The target is a bacterial protein containing a polymerase beta nucleotidyltransferase domain. The site on it is a largely helical surface where hydrophobic side chains lie among charged and polar ones, and the binder is a nanobody.

Target sequence: MDHMIVQCLREAVPDLLAVYRFGSFGTDAERLESDLDIAFLAEASPSHVKRWRLAQEMATMFGREVDLIDLAQATTVFRMQVIAHGRRIWCADEVRVETYADYVFSSYARLNEERRWILQDIRERGNIYGG

Starting nanobody: EVQLVESGGGLVKPGGSLRLSCAASGFIFSDSFMFWFRQAPGKEREFVSAISGDGYTYYADSVKGRFTISRDNAKNSLYLQMNSLRAEDTAVYYCVTSGLVGGDLDLYWGQGTLVTVSS

Predicted structure:
Amino acid sequence: MDHMIVQCLREAVPDLLAVYRFGSFGTDAERLESDLDIAFLAEASPSHVKRWRLAQEMATMFGREVDLIDLAQATTVFRMQVIAHGRRIWCADEVRVETYADYVFSSYARLNEERRWILQDIRERGNIYGG
Amino acid sequence: EVQLVESGGGLVKPGGSLRLSCAASGFIFSDSFMFWFRQAPGKEREFVSAISGDGYTYYADSVKGRFTISRDNAKNSLYLQMNSLRAEDTAVYYCVTSGLVGGDLDLYWGQGTLVTVSS
Repeated sequence: MDHMIVQCLREAVPDLLAVYRFGSFGTDAERLESDLDIAFLAEASPSHVKRWRLAQEMATMFGREVDLIDLAQATTVFRMQVIAHGRRIWCADEVRVETYADYVFSSYARLNEERRWILQDIRERGNIYGG
Repeated sequence: EVQLVESGGGLVKPGGSLRLSCAASGFIFSDSFMFWFRQAPGKEREFVSAISGDGYTYYADSVKGRFTISRDNAKNSLYLQMNSLRAEDTAVYYCVTSGLVGGDLDLYWGQGTLVTVSS
């Protein structure tokens, strides 16, 4: 299955850099699951319409719903989830993909620290019920 | 709850080596995504290296070939072998985890261990 997923994306997305599976990938639940959760990284993002059409074509091919996510259009939180907790099934350029992962990790760390400070500041500004 | 305790920092000459350790508790270590970050004086926290629960490794370009991340799931420990150290590696090094597989995306930071590279 992964080989055919990669083939479809390579044919449709000429600047493809990496393909990931996420969600319940590689588990016993995946063998019985109906959805395919796929993320990709490309140098040039396909249009929203082209991505939607590709997801529908793949859904017909595999007999399952396909959630096809462009990492360049995703949130920092989602990028982190895919890279850290998903499985990379294909990569065109290890150096470039690792550089992207480095940026995602750094960006997520900054976001997480900023969120923590905001929550702590709210508590400290005199919320009577905050400890 | 989540506890990350770094050790192994110190003063070392350029070209030298250090091995950092991080003792982890309060979560399922074998499933976790682990990081080393560092913060040099006057700079933002910087990604250094990461390792997945399955053992896949990531390195910042500035440390690739010189640093090696590893884990020992039986001992709930994370390591960073730092070779060929340079003055620009001077920083506080942090052990970091992204929490649990399947939903917890918070980062948890250790207190840090100071590495000083100076002649």

All structures and all shifts in binding described here are computed, and none has been checked by experiment. Residues are numbered sequentially along each chain, not by an antibody scheme.

The starting nanobody meets the site with its three variable loops, CDR1, CDR2 and CDR3, and with part of its framework. Each step makes a swap in the baseline, the best design so far, and only a swap that improves on the baseline is carried forward.

Leu100→Gln, in CDR3, is predicted to leave binding about the same. The leucine only grazes the target's His85, and the glutamine finds no lasting partner. Trading a hydrophobic side chain for a polar one probably costs little when so little of it is in contact. The starting design remains the baseline.

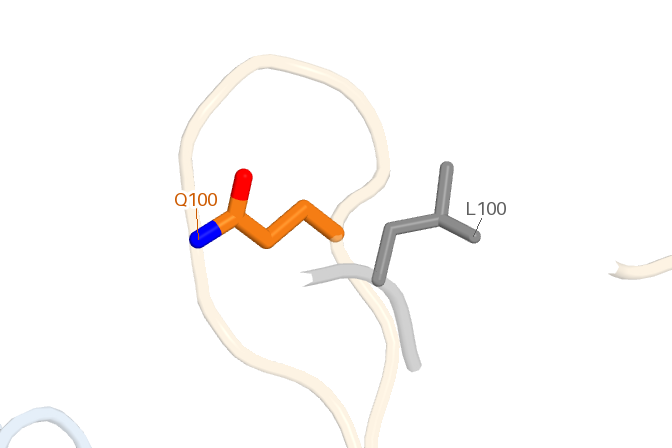
Leu100→Gln, with the old side chain in gray and the new in orange; target residues, blue in close-ups, are too distant to appear here. Here and below, any dashes link polar atoms that lie close in one sampled model; the description keeps to bonds found in a majority of the models.

With Tyr59→Met in CDR2, predicted binding is essentially unchanged. Both side chains merely brush the target's Asp102, so the aromatic ring seems to supply nothing at the interface that a flexible methionine cannot. Tyr59 stays.

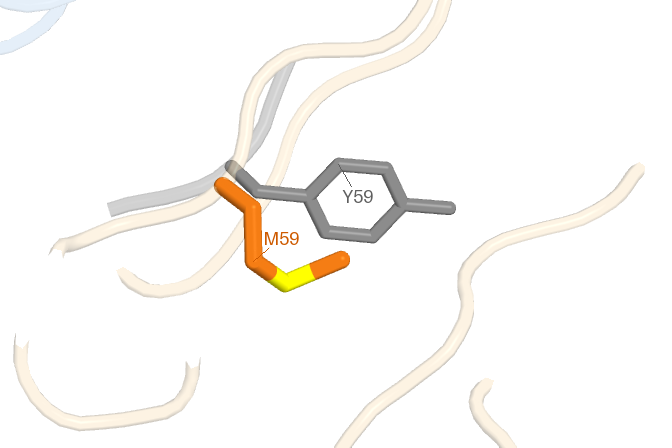
Tyr59→Met, with no target residue near enough to be drawn.

The CDR1 swap Phe33→Asp is predicted to weaken binding sharply. Phe33 rests against the target's Ala84 and Phe105, whereas the aspartate variant cannot be placed on the target with confidence. A likely reason is that a short, charged side chain cannot reproduce the ring's fit and is costly to bury against nonpolar neighbors. The swap is dropped.

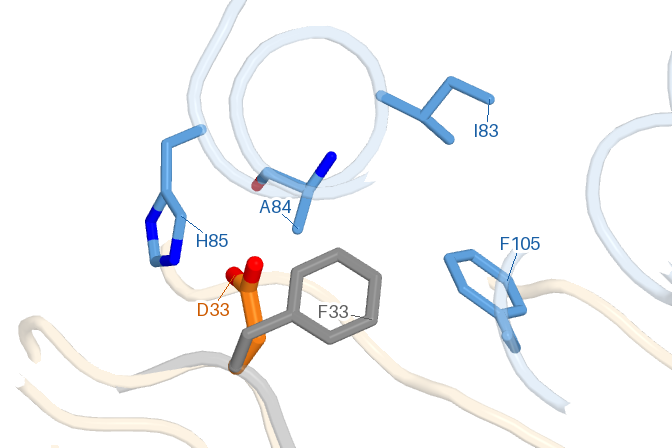
Phe33→Asp laid onto the baseline pose, beside target residues Ile83, Ala84, His85 and Phe105.

A nanobody carrying Phe35→Lys, also in CDR1, is expected to be a much weaker binder. The phenylalanine lies against the target's Met80 and Phe105, and with lysine no reliable complex emerges. Lysine has a hydrocarbon stem, but it lacks a broad ring face and ends in a charge, which presumably suits this greasy patch poorly. Phe35 is retained.

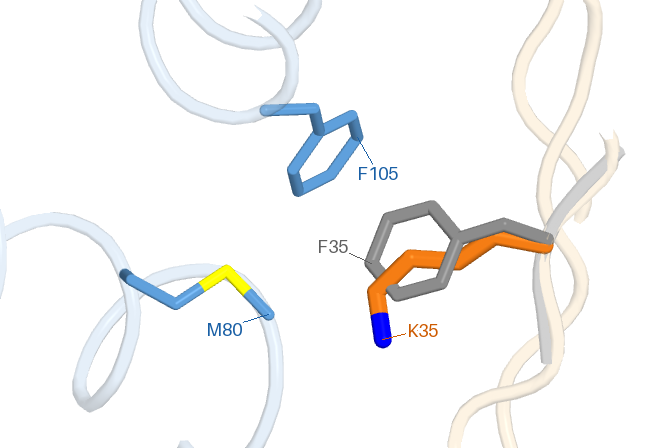
Phe35→Lys laid onto the baseline pose, with the target's Met80 and Phe105.

In CDR3, Ser98→Gly is predicted to weaken binding. The serine forms a hydrogen bond to the target's His85, and the glycine variant's position on the target is uncertain. Glycine removes the hydroxyl and makes the backbone more flexible, and either effect could account for the loss. The baseline keeps its serine.

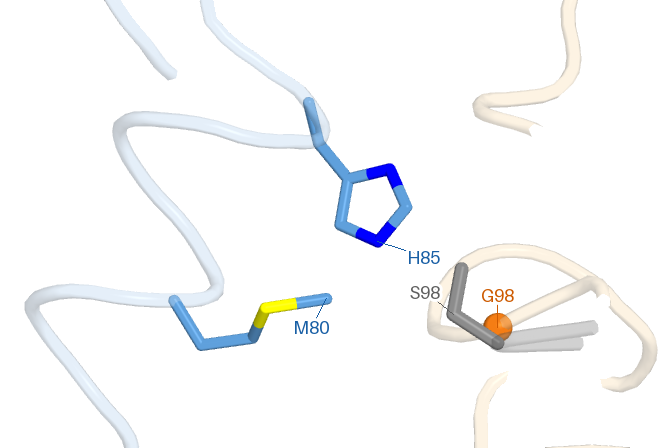
Ser98→Gly near the target's Met80 and His85.

Tyr58→Thr, in CDR2, is expected to give a far weaker binder. The tyrosine ring covers the target's Ala101 and Phe105, while the variant has no dependable pose from which to read contacts. Threonine keeps a hydroxyl but is much shorter, which suggests that the ring's reach and surface are what matter. The swap is set aside.

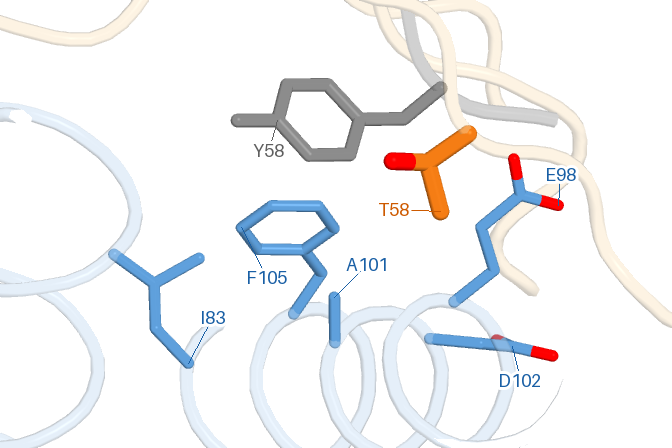
Tyr58→Thr among target residues Ile83, Glu98, Ala101, Asp102 and Phe105.

Back in CDR1, Phe35→Val is predicted to weaken binding. The ring that met the target's Met80 and Phe105 is gone, and the complex is no longer modelled with confidence. The penalty is milder than with lysine, so staying hydrophobic appears to help, but valine is probably too small to fill the space. The baseline is unchanged.

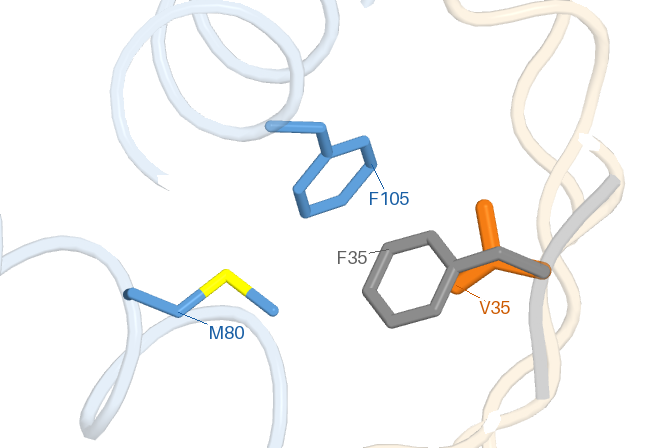
Phe35→Val beside the target's Met80 and Phe105.

The variant with Ala50→Leu in CDR2 is expected to be a much weaker binder. Alanine's methyl group sits directly against the target's Phe105, and the leucine variant finds no convincing placement. A larger hydrophobic side chain helps only where there is room for it, and here it probably collides with the target's ring. Ala50 remains.

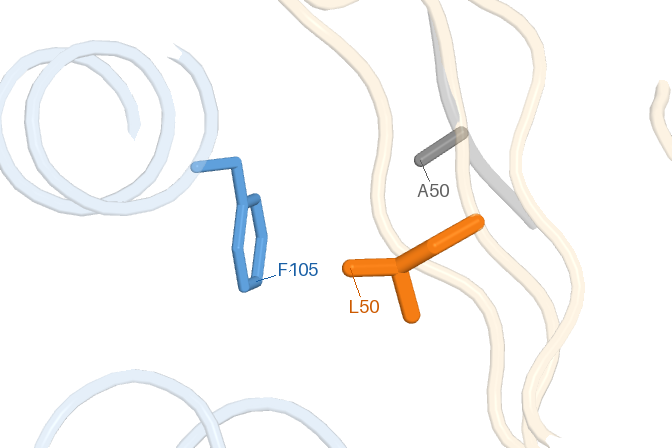
Ala50→Leu next to the target's Phe105.

Tyr58→Val, in CDR2, is predicted to weaken binding greatly. Where tyrosine lay over the target's Ala101 and Phe105, valine yields no trustworthy arrangement. Valine and threonine are similar in shape but differ in polarity, so their shared result points to the missing ring as the cause. Tyr58 is kept.

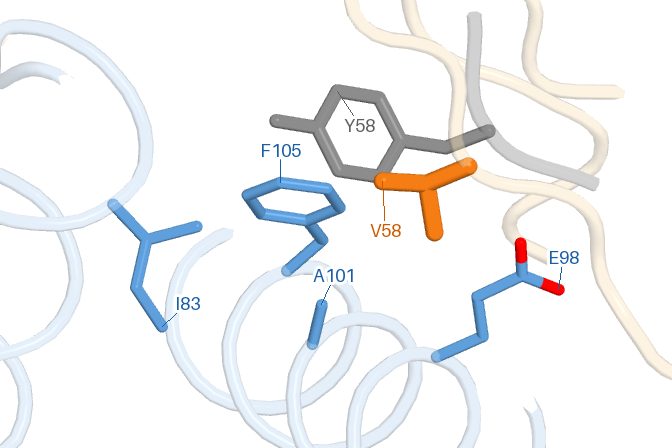
Tyr58→Val with target residues Ile83, Glu98, Ala101 and Phe105.

Tyr56→Ile, in the same loop, is predicted to strengthen binding. The tyrosine has no consistent contact with the target, whereas isoleucine settles against Arg88, on a target strand. Arginine has a hydrocarbon stretch beneath its charged tip, and a compact, branched side chain may fit against it more readily than a long aromatic one. The design with Ile56 becomes the baseline.

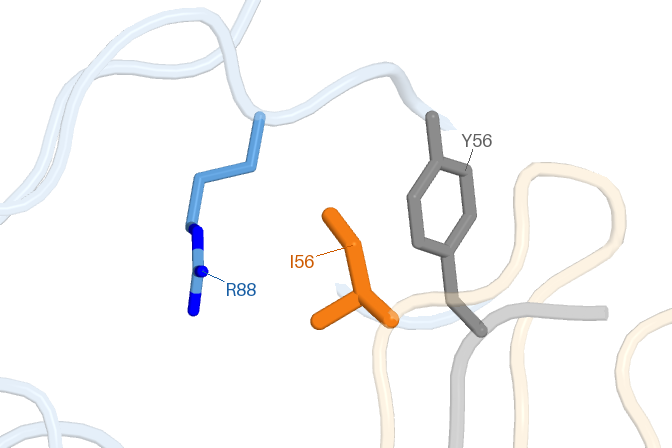
Tyr56→Ile beside the target's Arg88.

The CDR3 swap Leu100→Thr makes no appreciable difference to predicted binding. In this baseline the leucine does lean on the target's His85, and threonine reduces that to a glancing touch. Together with the glutamine result, this suggests that the contact contributes little: being at the interface does not always make a side chain important. Leu100 stays.

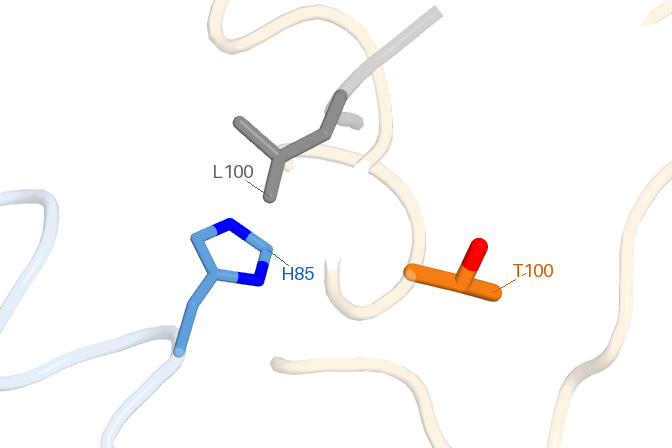
Leu100→Thr near the target's His85, with the baseline laid onto the variant's pose.

With Ser98→Thr, also in CDR3, the nanobody is expected to bind about as well as the baseline. Serine's hydrogen bond to the target's His85 gives way to a packing contact with the same residue, and the binder's Phe33 picks up the target's Ile83. These gains may offset the lost bond, in a way that glycine, with no side chain, could not. An even trade is not carried forward.

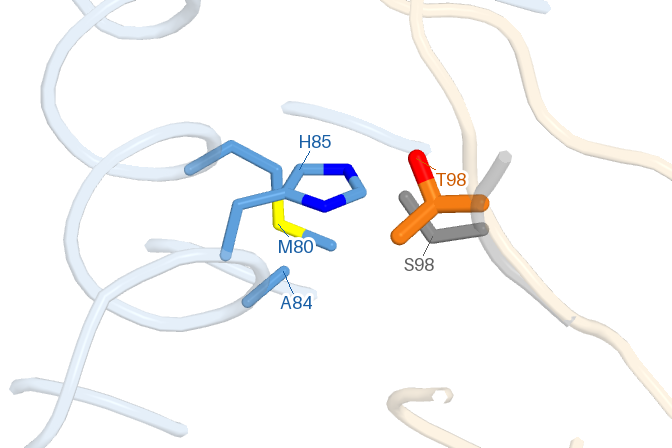
Ser98→Thr with the target's Met80, Ala84 and His85.

In CDR1, Phe33→Trp is predicted to weaken binding severely. Phenylalanine fits against the target's Ala84 and Phe105, but the tryptophan variant cannot be positioned reliably. Its double ring is still aromatic, yet is probably too bulky for the space. Since aspartate also fares badly, the position seems to need a particular size and shape as well as nonpolar character. Phe33 is retained.

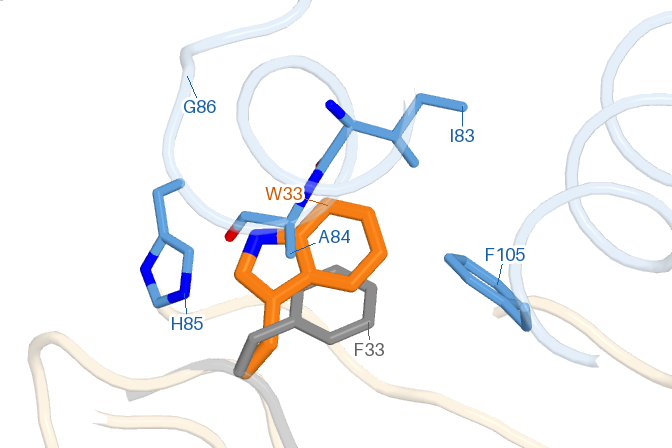
Phe33→Trp laid onto the baseline pose, among target residues Ile83, Ala84, His85, Gly86 and Phe105.

A nanobody with Asp104→Phe in CDR3 is expected to be a stronger binder. The aspartate only skims the target's Arg115, and the phenylalanine makes no persistent contact, so the local contacts do not explain the gain. The binder's Phe33 adds contact with the target's Ile83, though that also happens with Ser98→Thr without a net benefit. An effect on the loop's shape or charge is possible. Phe104 joins Ile56 in the baseline.

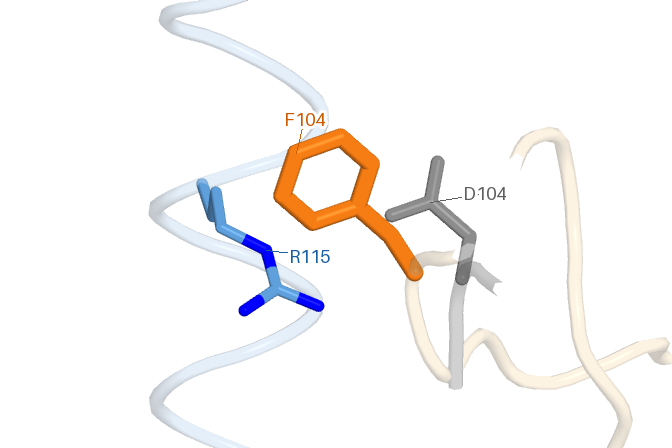
Asp104→Phe near the target's Arg115.

Gly99→Ile, also in CDR3, is predicted to strengthen binding. Old and new residues alike make only faint contact with the target's His85, but further along the loop the binder's Asp106 gains a salt bridge to the target's Arg123. Isoleucine allows far fewer backbone conformations than glycine, so it may hold the loop in a shape that favors this pairing. Ile99 is added to the baseline.

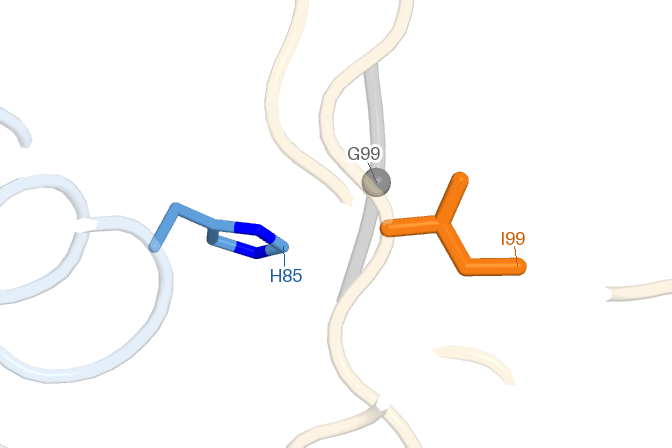
Gly99→Ile beside the target's His85.

The CDR3 variant Asp106→Glu is expected to be a far weaker binder. Aspartate forms a hydrogen bond to the target's Asn112 and a salt bridge to its Arg123, while glutamate gives these up and pairs with the target's Arg115. Elsewhere, the binder's Leu105 gains contact with the target's His85, and the binder's Asp61 comes close to the like-charged target residue Asp102. The charge at position 106 is the same, so one extra methylene group is apparently enough to upset the geometry. Asp106 stays.

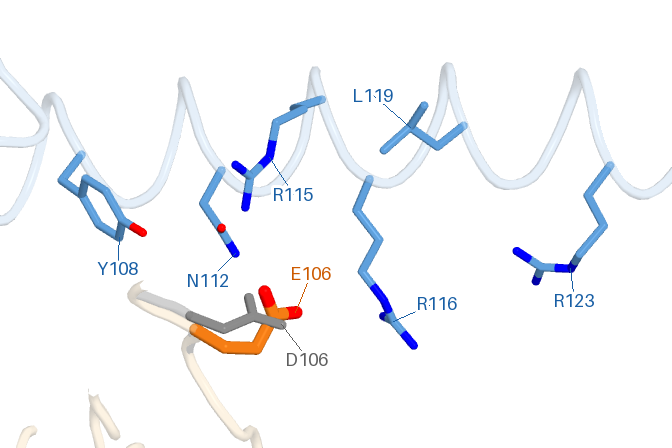
Asp106→Glu among target residues Tyr108, Asn112, Arg115, Arg116, Leu119 and Arg123.

Ala50→Val, in CDR2, is predicted to weaken binding by a wide margin. Alanine tucks against the target's Phe105, and with valine the complex has no well-defined pose. Valine is smaller than leucine yet also does very poorly, which implies that there is little room here beyond a methyl group. The swap is not kept.

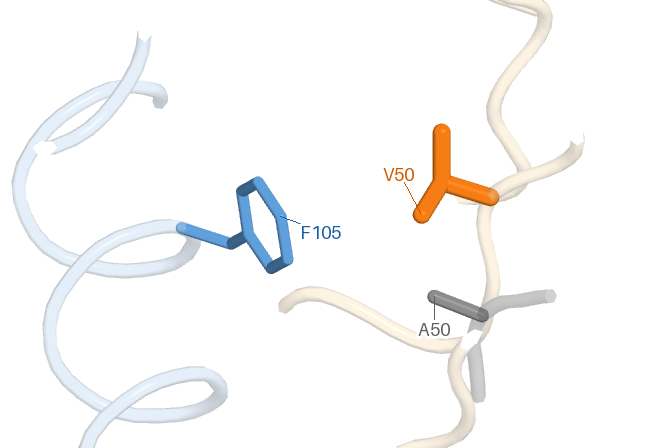
Ala50→Val next to the target's Phe105.

The best design overall carries Tyr56→Ile/Gly99→Ile/Asp104→Phe. It is expected to be a much stronger binder than the starting nanobody, and its interface is modelled with confidence.

Final sequence: EVQLVESGGGLVKPGGSLRLSCAASGFIFSDSFMFWFRQAPGKEREFVSAISGDGITYYADSVKGRFTISRDNAKNSLYLQMNSLRAEDTAVYYCVTSILVGGFLDLYWGQGTLVTVSS

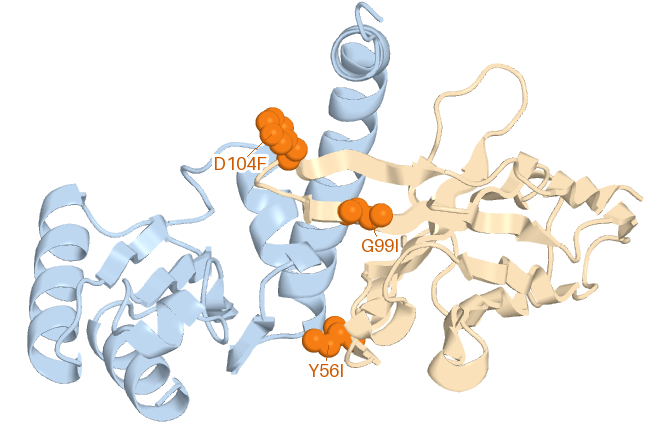
The final complex, with the target in pale blue, the nanobody in pale orange and the side chains of Ile56, Ile99 and Phe104 as orange spheres.

Above all, the predictions favor a binder that fits closely around the target's Phe105 and the nearby Met80, Ile83, Ala84 and Ala101. The nanobody does this with aromatic rings at Phe33, Phe35 and Tyr58 and a very small side chain at Ala50. Next to this core, the compact, hydrophobic Ile56 is preferred over tyrosine against the target's Arg88. The framework also takes part, although no step tests it: Phe47 meets the target's Phe105, Phe37 meets its Ala109, and Arg45 and Lys64 form salt bridges with its Glu113 and Glu98, respectively.

In CDR3, the predictions favor serine or threonine at position 98, facing the target's His85, and aspartate at 106, reaching the target's Asn112 and Arg123. The binder's Leu105 and Leu107, neither of them varied, lie against the target's Tyr108 and its neighbors. Ile99 and Phe104 are favored despite little direct contact, perhaps through the shape of the loop, while binder positions 59 and 100 tolerate the swaps tried. The changes to avoid in the binder are a charge at 33 or 35, a smaller side chain in place of the ring at 35 or 58, extra bulk at 33 or 50, glycine at 98 and a longer acid at 106.